Editing a nanobody against an AsnC-like protein

A tyrosine on one of the target's helices stood out at this site, touched by all three binding loops of the starting nanobody. The target was an AsnC-like helix-turn-helix protein from Defluviimonas, possibly a single domain of it. Every structure and binding outcome below was computed, and none was measured.

Target sequence: MRCVFVQFRCHPGQTYGVADAIYDREVVSELYSTSGEYDLMAKVYVPEDADVGHWLNEKLFDIPGISRTLTTMTFRAF

Starting nanobody (VHH), numbered sequentially: QVKLQQSGGGLVQPGGSLRLSCAASESLDNPIRAGWYRQAPGNQRELVATIRNDGEIDYADSVKGRFTISRDNAKNTVYLQMNNLEPGDTAVYYCNLRIFSDEGAIGSYWGQGTQVTVSS

That tyrosine, Tyr16, shared its helix with Ala19, Asp20, Tyr23 and Asp24. Nearby ran a target strand from Ser29 to Ser33, against which the binder laid its CDR3 loop. Each mutant was built on the best design so far, called the template, and compared with it.

1. The P31L mutant was predicted to bind the target more strongly than the template. In CDR1, the binder's Pro31 had only grazed the target's Tyr16, and leucine did the same, so the contacts did not explain the gain. Removing proline's rigid ring may have let the loop settle more comfortably. The edit was carried forward.

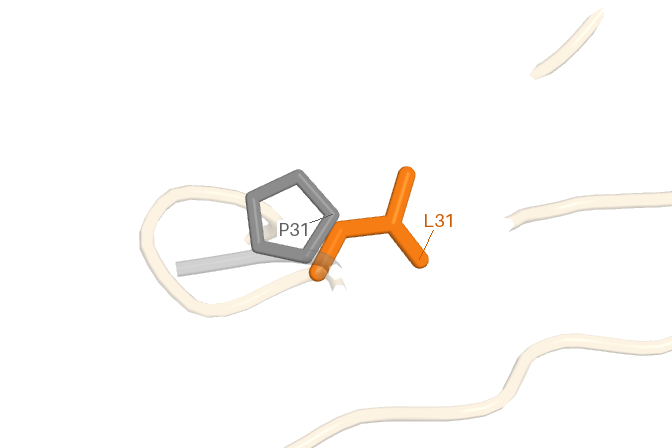
P31L, with no target residue near enough to draw; close-ups show the old side chain in gray, the new one in orange and target residues in blue. Throughout, dashed lines are the polar contacts of just the one model drawn; a bond that most other predictions lack is treated as absent in the text.

2. After G104K, the binder showed about the same predicted affinity as the template. Its Gly104, in CDR3, had made a backbone-to-backbone hydrogen bond with the target's Ser33. Lysine kept that bond, which needs no side-chain atoms, and added no contact of its own. The template stayed as it was.

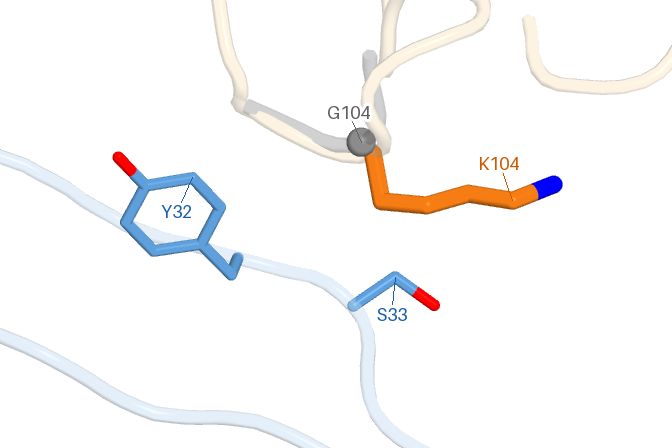
G104K beside the target's Tyr32 and Ser33.

3. Following I32V+A105R, the target was predicted to be bound better than by the template. In CDR1, valine lay against the target's Tyr16 and Asp20, just as isoleucine had. In CDR3, alanine had touched only the target's Tyr32, whereas arginine also reached Glu30 and hydrogen-bonded to the backbone of Ser29. A long, positive side chain plausibly suited this acidic stretch, but neither edit was tested alone. Both entered the template.

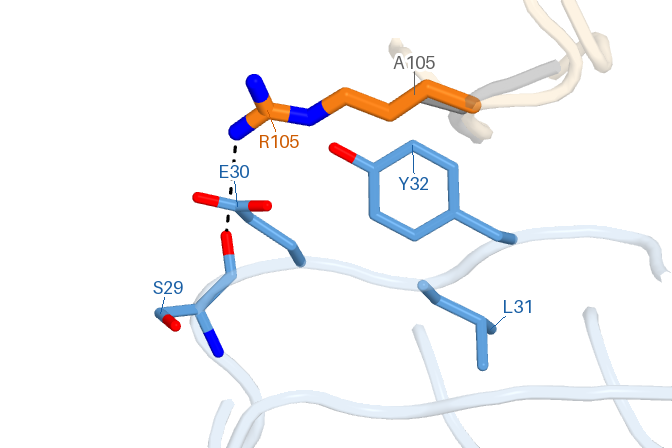
A105R with the target's Ser29, Glu30, Leu31 and Tyr32.

4. Introducing G104Y+I106V greatly decreased the predicted affinity, and the mutant could not be placed reliably on the target. The binder's Gly104 and Ile106 had paired through their backbones with the target's Ser33 and Leu31, while the isoleucine side chain rested against Tyr23 and Leu31. Added bulk at one position, reduced hydrophobic reach at the other, or both could have disturbed this arrangement. The pair was discarded.

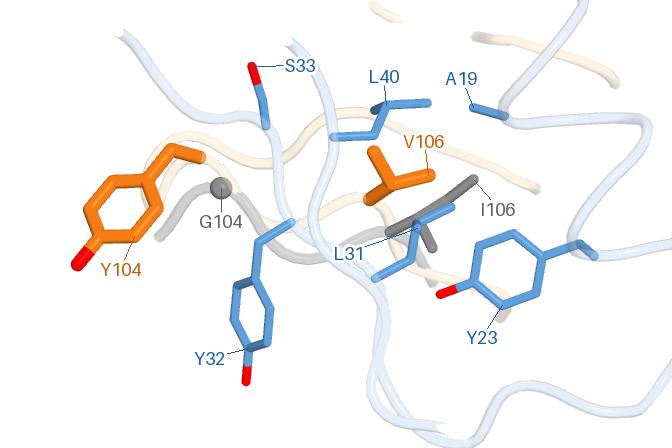
G104Y+I106V near the target's Tyr23, Leu31, Tyr32 and Ser33.

5. Grafting R98K+E103M onto the template sharply loosened its modelled grip, leaving no dependable binding arrangement. In CDR3, Arg98 had formed salt bridges with the target's Asp20 and Asp24, hydrogen-bonded to the Asp20 backbone and leaned on Tyr23. The binder's Glu103 had merely brushed the target's Tyr32. Lysine retains the charge but lacks arginine's flat, many-donor tip, making it the likelier cause, though this was not isolated. Neither edit was kept.

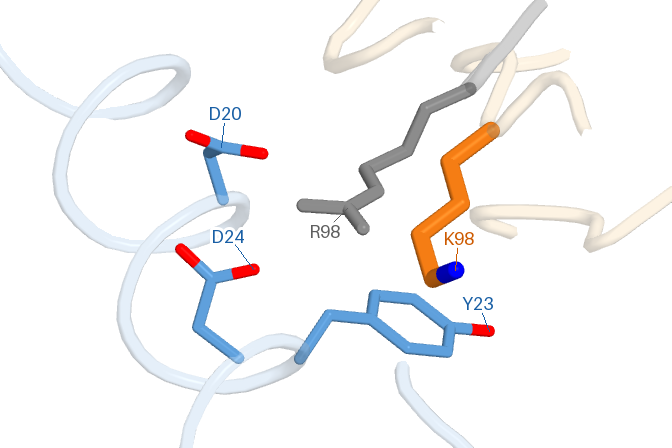
R98K facing the target's Asp20, Tyr23 and Asp24.

6. The R33D+S108H mutant was predicted to bind far less strongly than the template, with its position on the target uncertain. Arg33 of CDR1 had made salt bridges to the target's Asp20 and Asp24, which an aspartate would be expected to repel. Ser108 of CDR3 had touched the target's Tyr23 and made a backbone hydrogen bond to it, and histidine might have crowded that spot. The two effects could not be separated, and both edits were dropped.

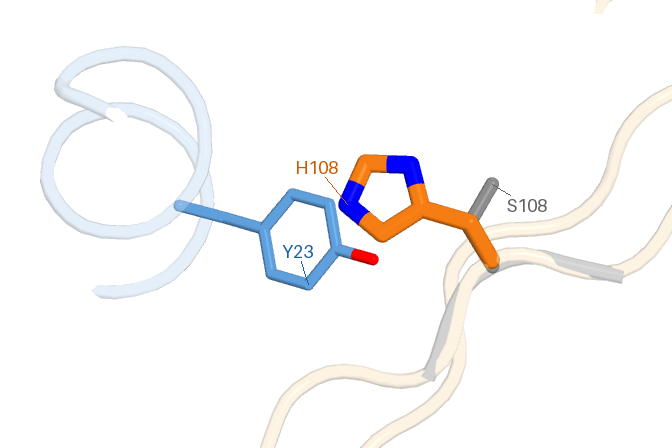
S108H near the target's Tyr23, with the mutant laid onto the template's pose.

7. After F100T, the binder showed a large loss in predicted affinity and had no convincing placement. Phe100 of CDR3 had contacted Tyr16 and Ala19 on the target's helix, along with its Tyr32, Ser33 and Leu40. Threonine, short and partly polar, probably could not fill this largely hydrophobic space between helix and strands. The template kept its phenylalanine.

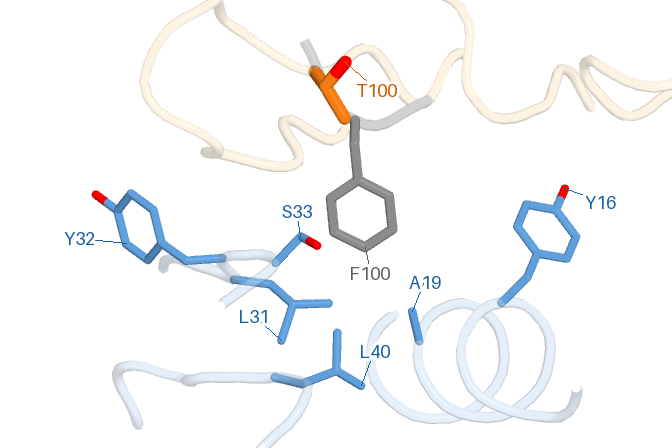
F100T among the target's Tyr16, Ala19, Tyr32, Ser33 and Leu40.

8. Following I106R, the target was predicted to be bound far worse than by the template, and no trustworthy complex emerged. The binder's isoleucine had nestled against the target's Tyr23 and Leu31. Arginine could in principle have kept the backbone bond to Leu31, so the likelier problem was a long, charged side chain in a nonpolar niche. The edit was rejected.

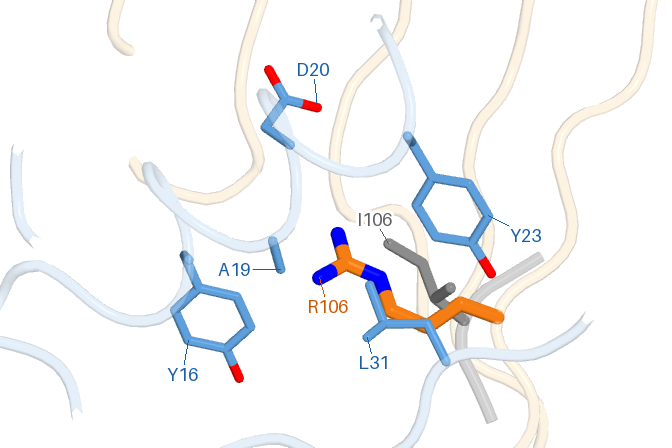
I106R with the target's Ala19, Asp20, Tyr23 and Leu31.

9. Introducing F100Y+G104Y greatly decreased the predicted affinity, and the binder adopted a different pose. Its Tyr100 made no lasting contact with the target, giving up the whole patch that phenylalanine had covered. Its Tyr104 lay against the target's Met1 and Tyr45 instead of bonding to Ser33. These new contacts probably reflected displacement of the binder, and the pair was not retained.

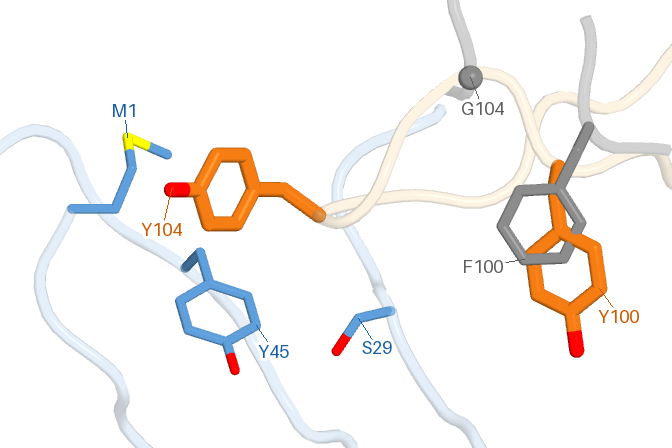
F100Y+G104Y with the target's Met1, Ser29 and Tyr45, and the template laid onto the new pose.

10. Grafting F100Y alone onto the template severely loosened its predicted grip, and the binder's placement became unreliable. A single added hydroxyl was therefore enough. The space that the binder's Phe100 had occupied beside the target's Ala19 and Leu40 apparently offered either no room or no hydrogen-bond partner for it. Together with the threonine result, this suggested a need for both the right size and a nonpolar surface. Phenylalanine stayed.

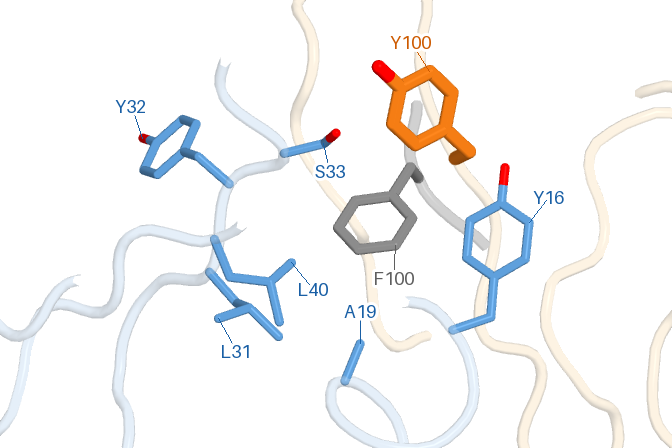
F100Y surrounded by the target's Tyr16, Ala19, Leu31, Tyr32, Ser33 and Leu40.

11. The N53Y+I106L mutant was predicted to bind far more strongly than the template. In CDR2, asparagine had touched only the target's Tyr16, while tyrosine also covered Gly17 and hydrogen-bonded to its backbone. Glycine leaves a helix surface open for a ring to approach. In CDR3, leucine kept isoleucine's contacts with the target's Tyr23 and Leu31, including the backbone bond, and also reached Ala19, perhaps because it branches farther out. Either edit could have supplied the gain, and both joined the template.

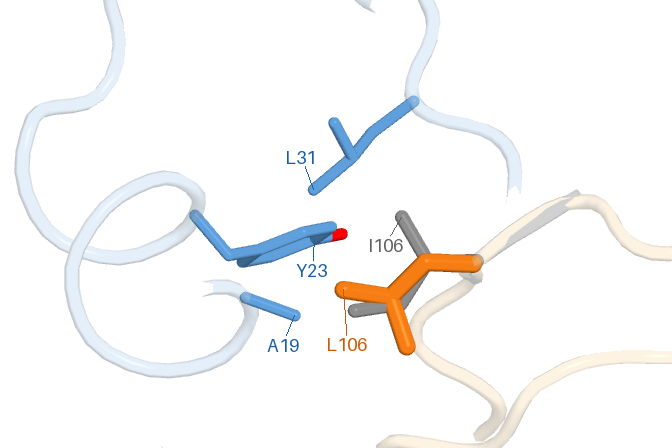
I106L against the target's Ala19, Tyr23 and Leu31.

12. After R33K+E56G, the binder roughly matched the template in predicted affinity. Its Arg33 had bridged to both Asp20 and Asp24 of the target, whereas lysine reached only Asp20. Position 56, in CDR2, had no persistent target contact as either glutamate or glycine. One salt bridge from the binder's position 33 thus seemed sufficient, unless the second edit masked a cost. The template was unchanged.

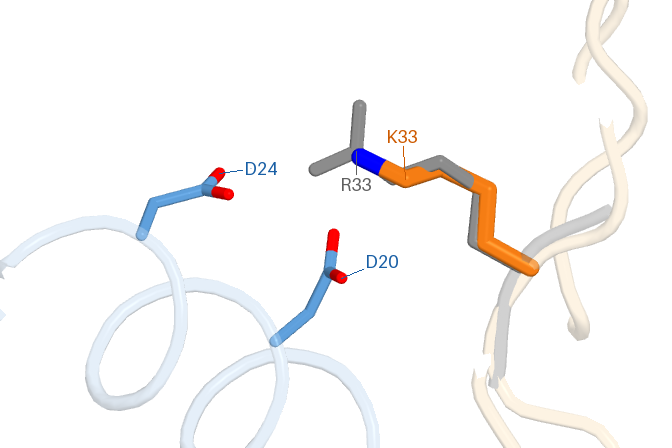
R33K opposite the target's Asp20 and Asp24.

13. Following G104L, the target was predicted to be bound worse than by the template. The backbone hydrogen bond to the target's Ser33 survived and leucine gained no contact, so the contacts gave no clear reason. Since flexible lysine had been tolerated on an earlier template, a branched hydrophobic group with nothing to rest on may have been the difficulty. Glycine was retained.

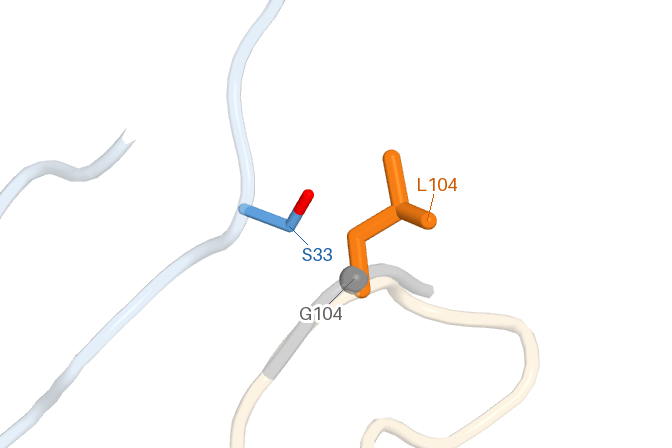
G104L next to the target's Ser33.

14. Introducing G104Y by itself decreased the predicted affinity. The bond to the target's Ser33 again held, but the binder's Phe100 lost contact with the target's Leu40, suggesting that the bulky ring had shifted the loop. The loss was milder than in the two double mutants containing this edit, although the template had changed since then. The edit was set aside.

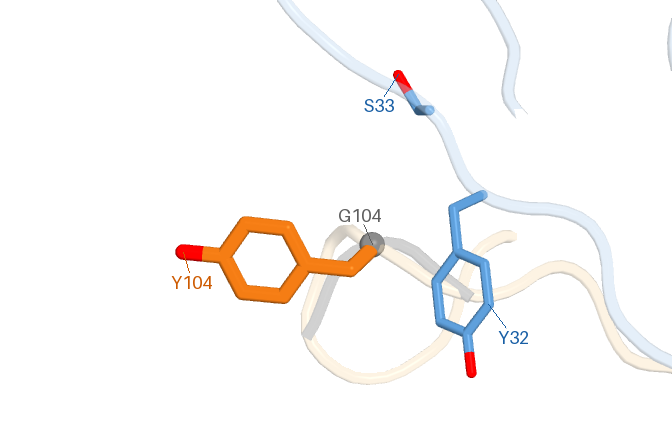
G104Y alongside the target's Tyr32 and Ser33.

15. Grafting L106G onto the template greatly loosened its modelled grip. Glycine kept the backbone bond to the target's Leu31 but gave up the side-chain contacts with Ala19, Tyr23 and Leu31. Elsewhere, the binder's Arg33 lost its salt bridge to the target's Asp24, and its Arg105 and Ser108 lost touch with the target's Glu30 and Tyr23, respectively. New contacts, including one from the binder's Phe100 to the target's Leu31, did not compensate. Backbone pairing apparently needed a hydrophobic side chain to support it, and leucine stayed.

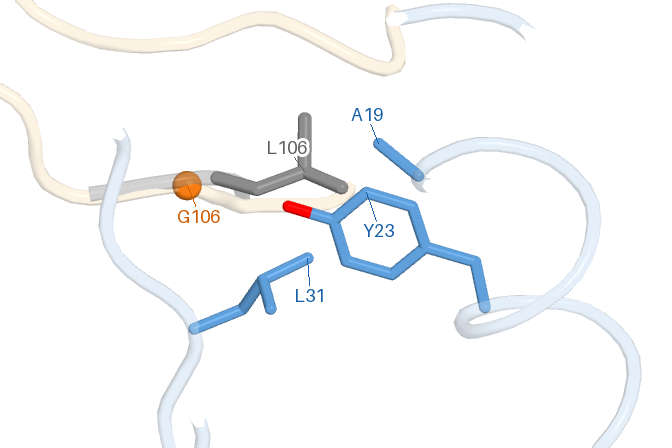
L106G with the target's Ala19, Tyr23 and Leu31.

16. The E56K+G107L mutant was predicted to bind about as strongly as the template. The binder's position 56 remained out of steady contact despite its reversed charge. In CDR3, Gly107 had skimmed the target's Tyr23, and leucine found no stable partner. The binder's Arg33 gained a close contact with the target's Asp20, while its Phe100 lost those with the target's Tyr32 and Leu40, with little net effect. Neither edit was adopted.

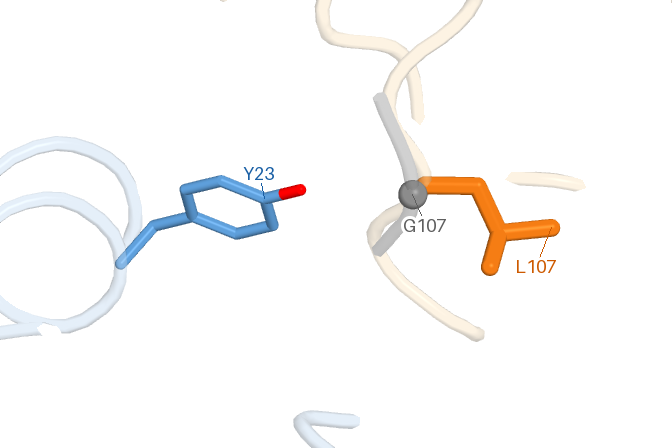
G107L near the target's Tyr23.

The best design overall was mutant 11, which carried P31L+I32V+N53Y+A105R+I106L. It was predicted to bind far better than the starting nanobody, with a confidently modelled interface.

Final sequence: QVKLQQSGGGLVQPGGSLRLSCAASESLDNLVRAGWYRQAPGNQRELVATIRYDGEIDYADSVKGRFTISRDNAKNTVYLQMNNLEPGDTAVYYCNLRIFSDEGRLGSYWGQGTQVTVSS

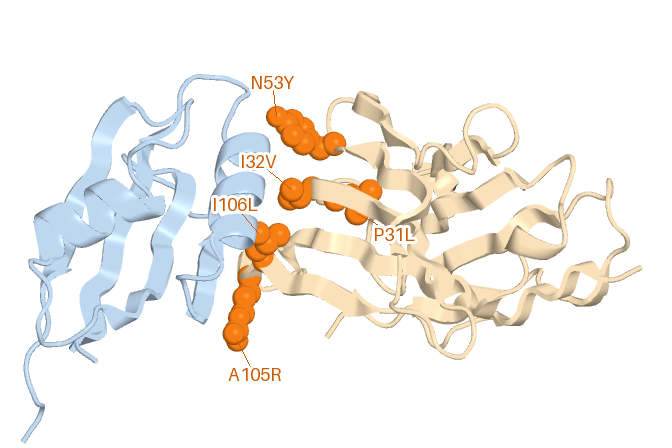
The whole final complex, with the target in pale blue, the binder in pale orange and the side chains that differ from the start as orange spheres.

The predictions favored a binder that filled the space between the target's helix and strands with two hydrophobic CDR3 side chains. One was phenylalanine at position 100, amid the target's Tyr16, Ala19, Tyr32, Ser33 and Leu40. The other was leucine or isoleucine at 106, against the target's Tyr23 and Leu31. Backbone bonds from binder positions 104 and 106 to the target's Ser33 and Leu31 completed this core. The target's Asp20 and Asp24 were best met by positive charge, with arginine at binder position 98 and arginine or lysine at 33.

Around that core, the favored binder had Leu31 in CDR1, Tyr53 over the target's Tyr16 and Gly17, and Arg105 along the target's Glu30 and Tyr32, though the last two were only tested alongside other edits. The predictions argued against threonine or tyrosine at binder position 100, arginine or glycine at 106, and leucine or tyrosine at 104. On the weaker evidence of paired edits, they also disfavored an acid at 33 and lysine at 98, while changes at 56 and 107 offered no evident benefit.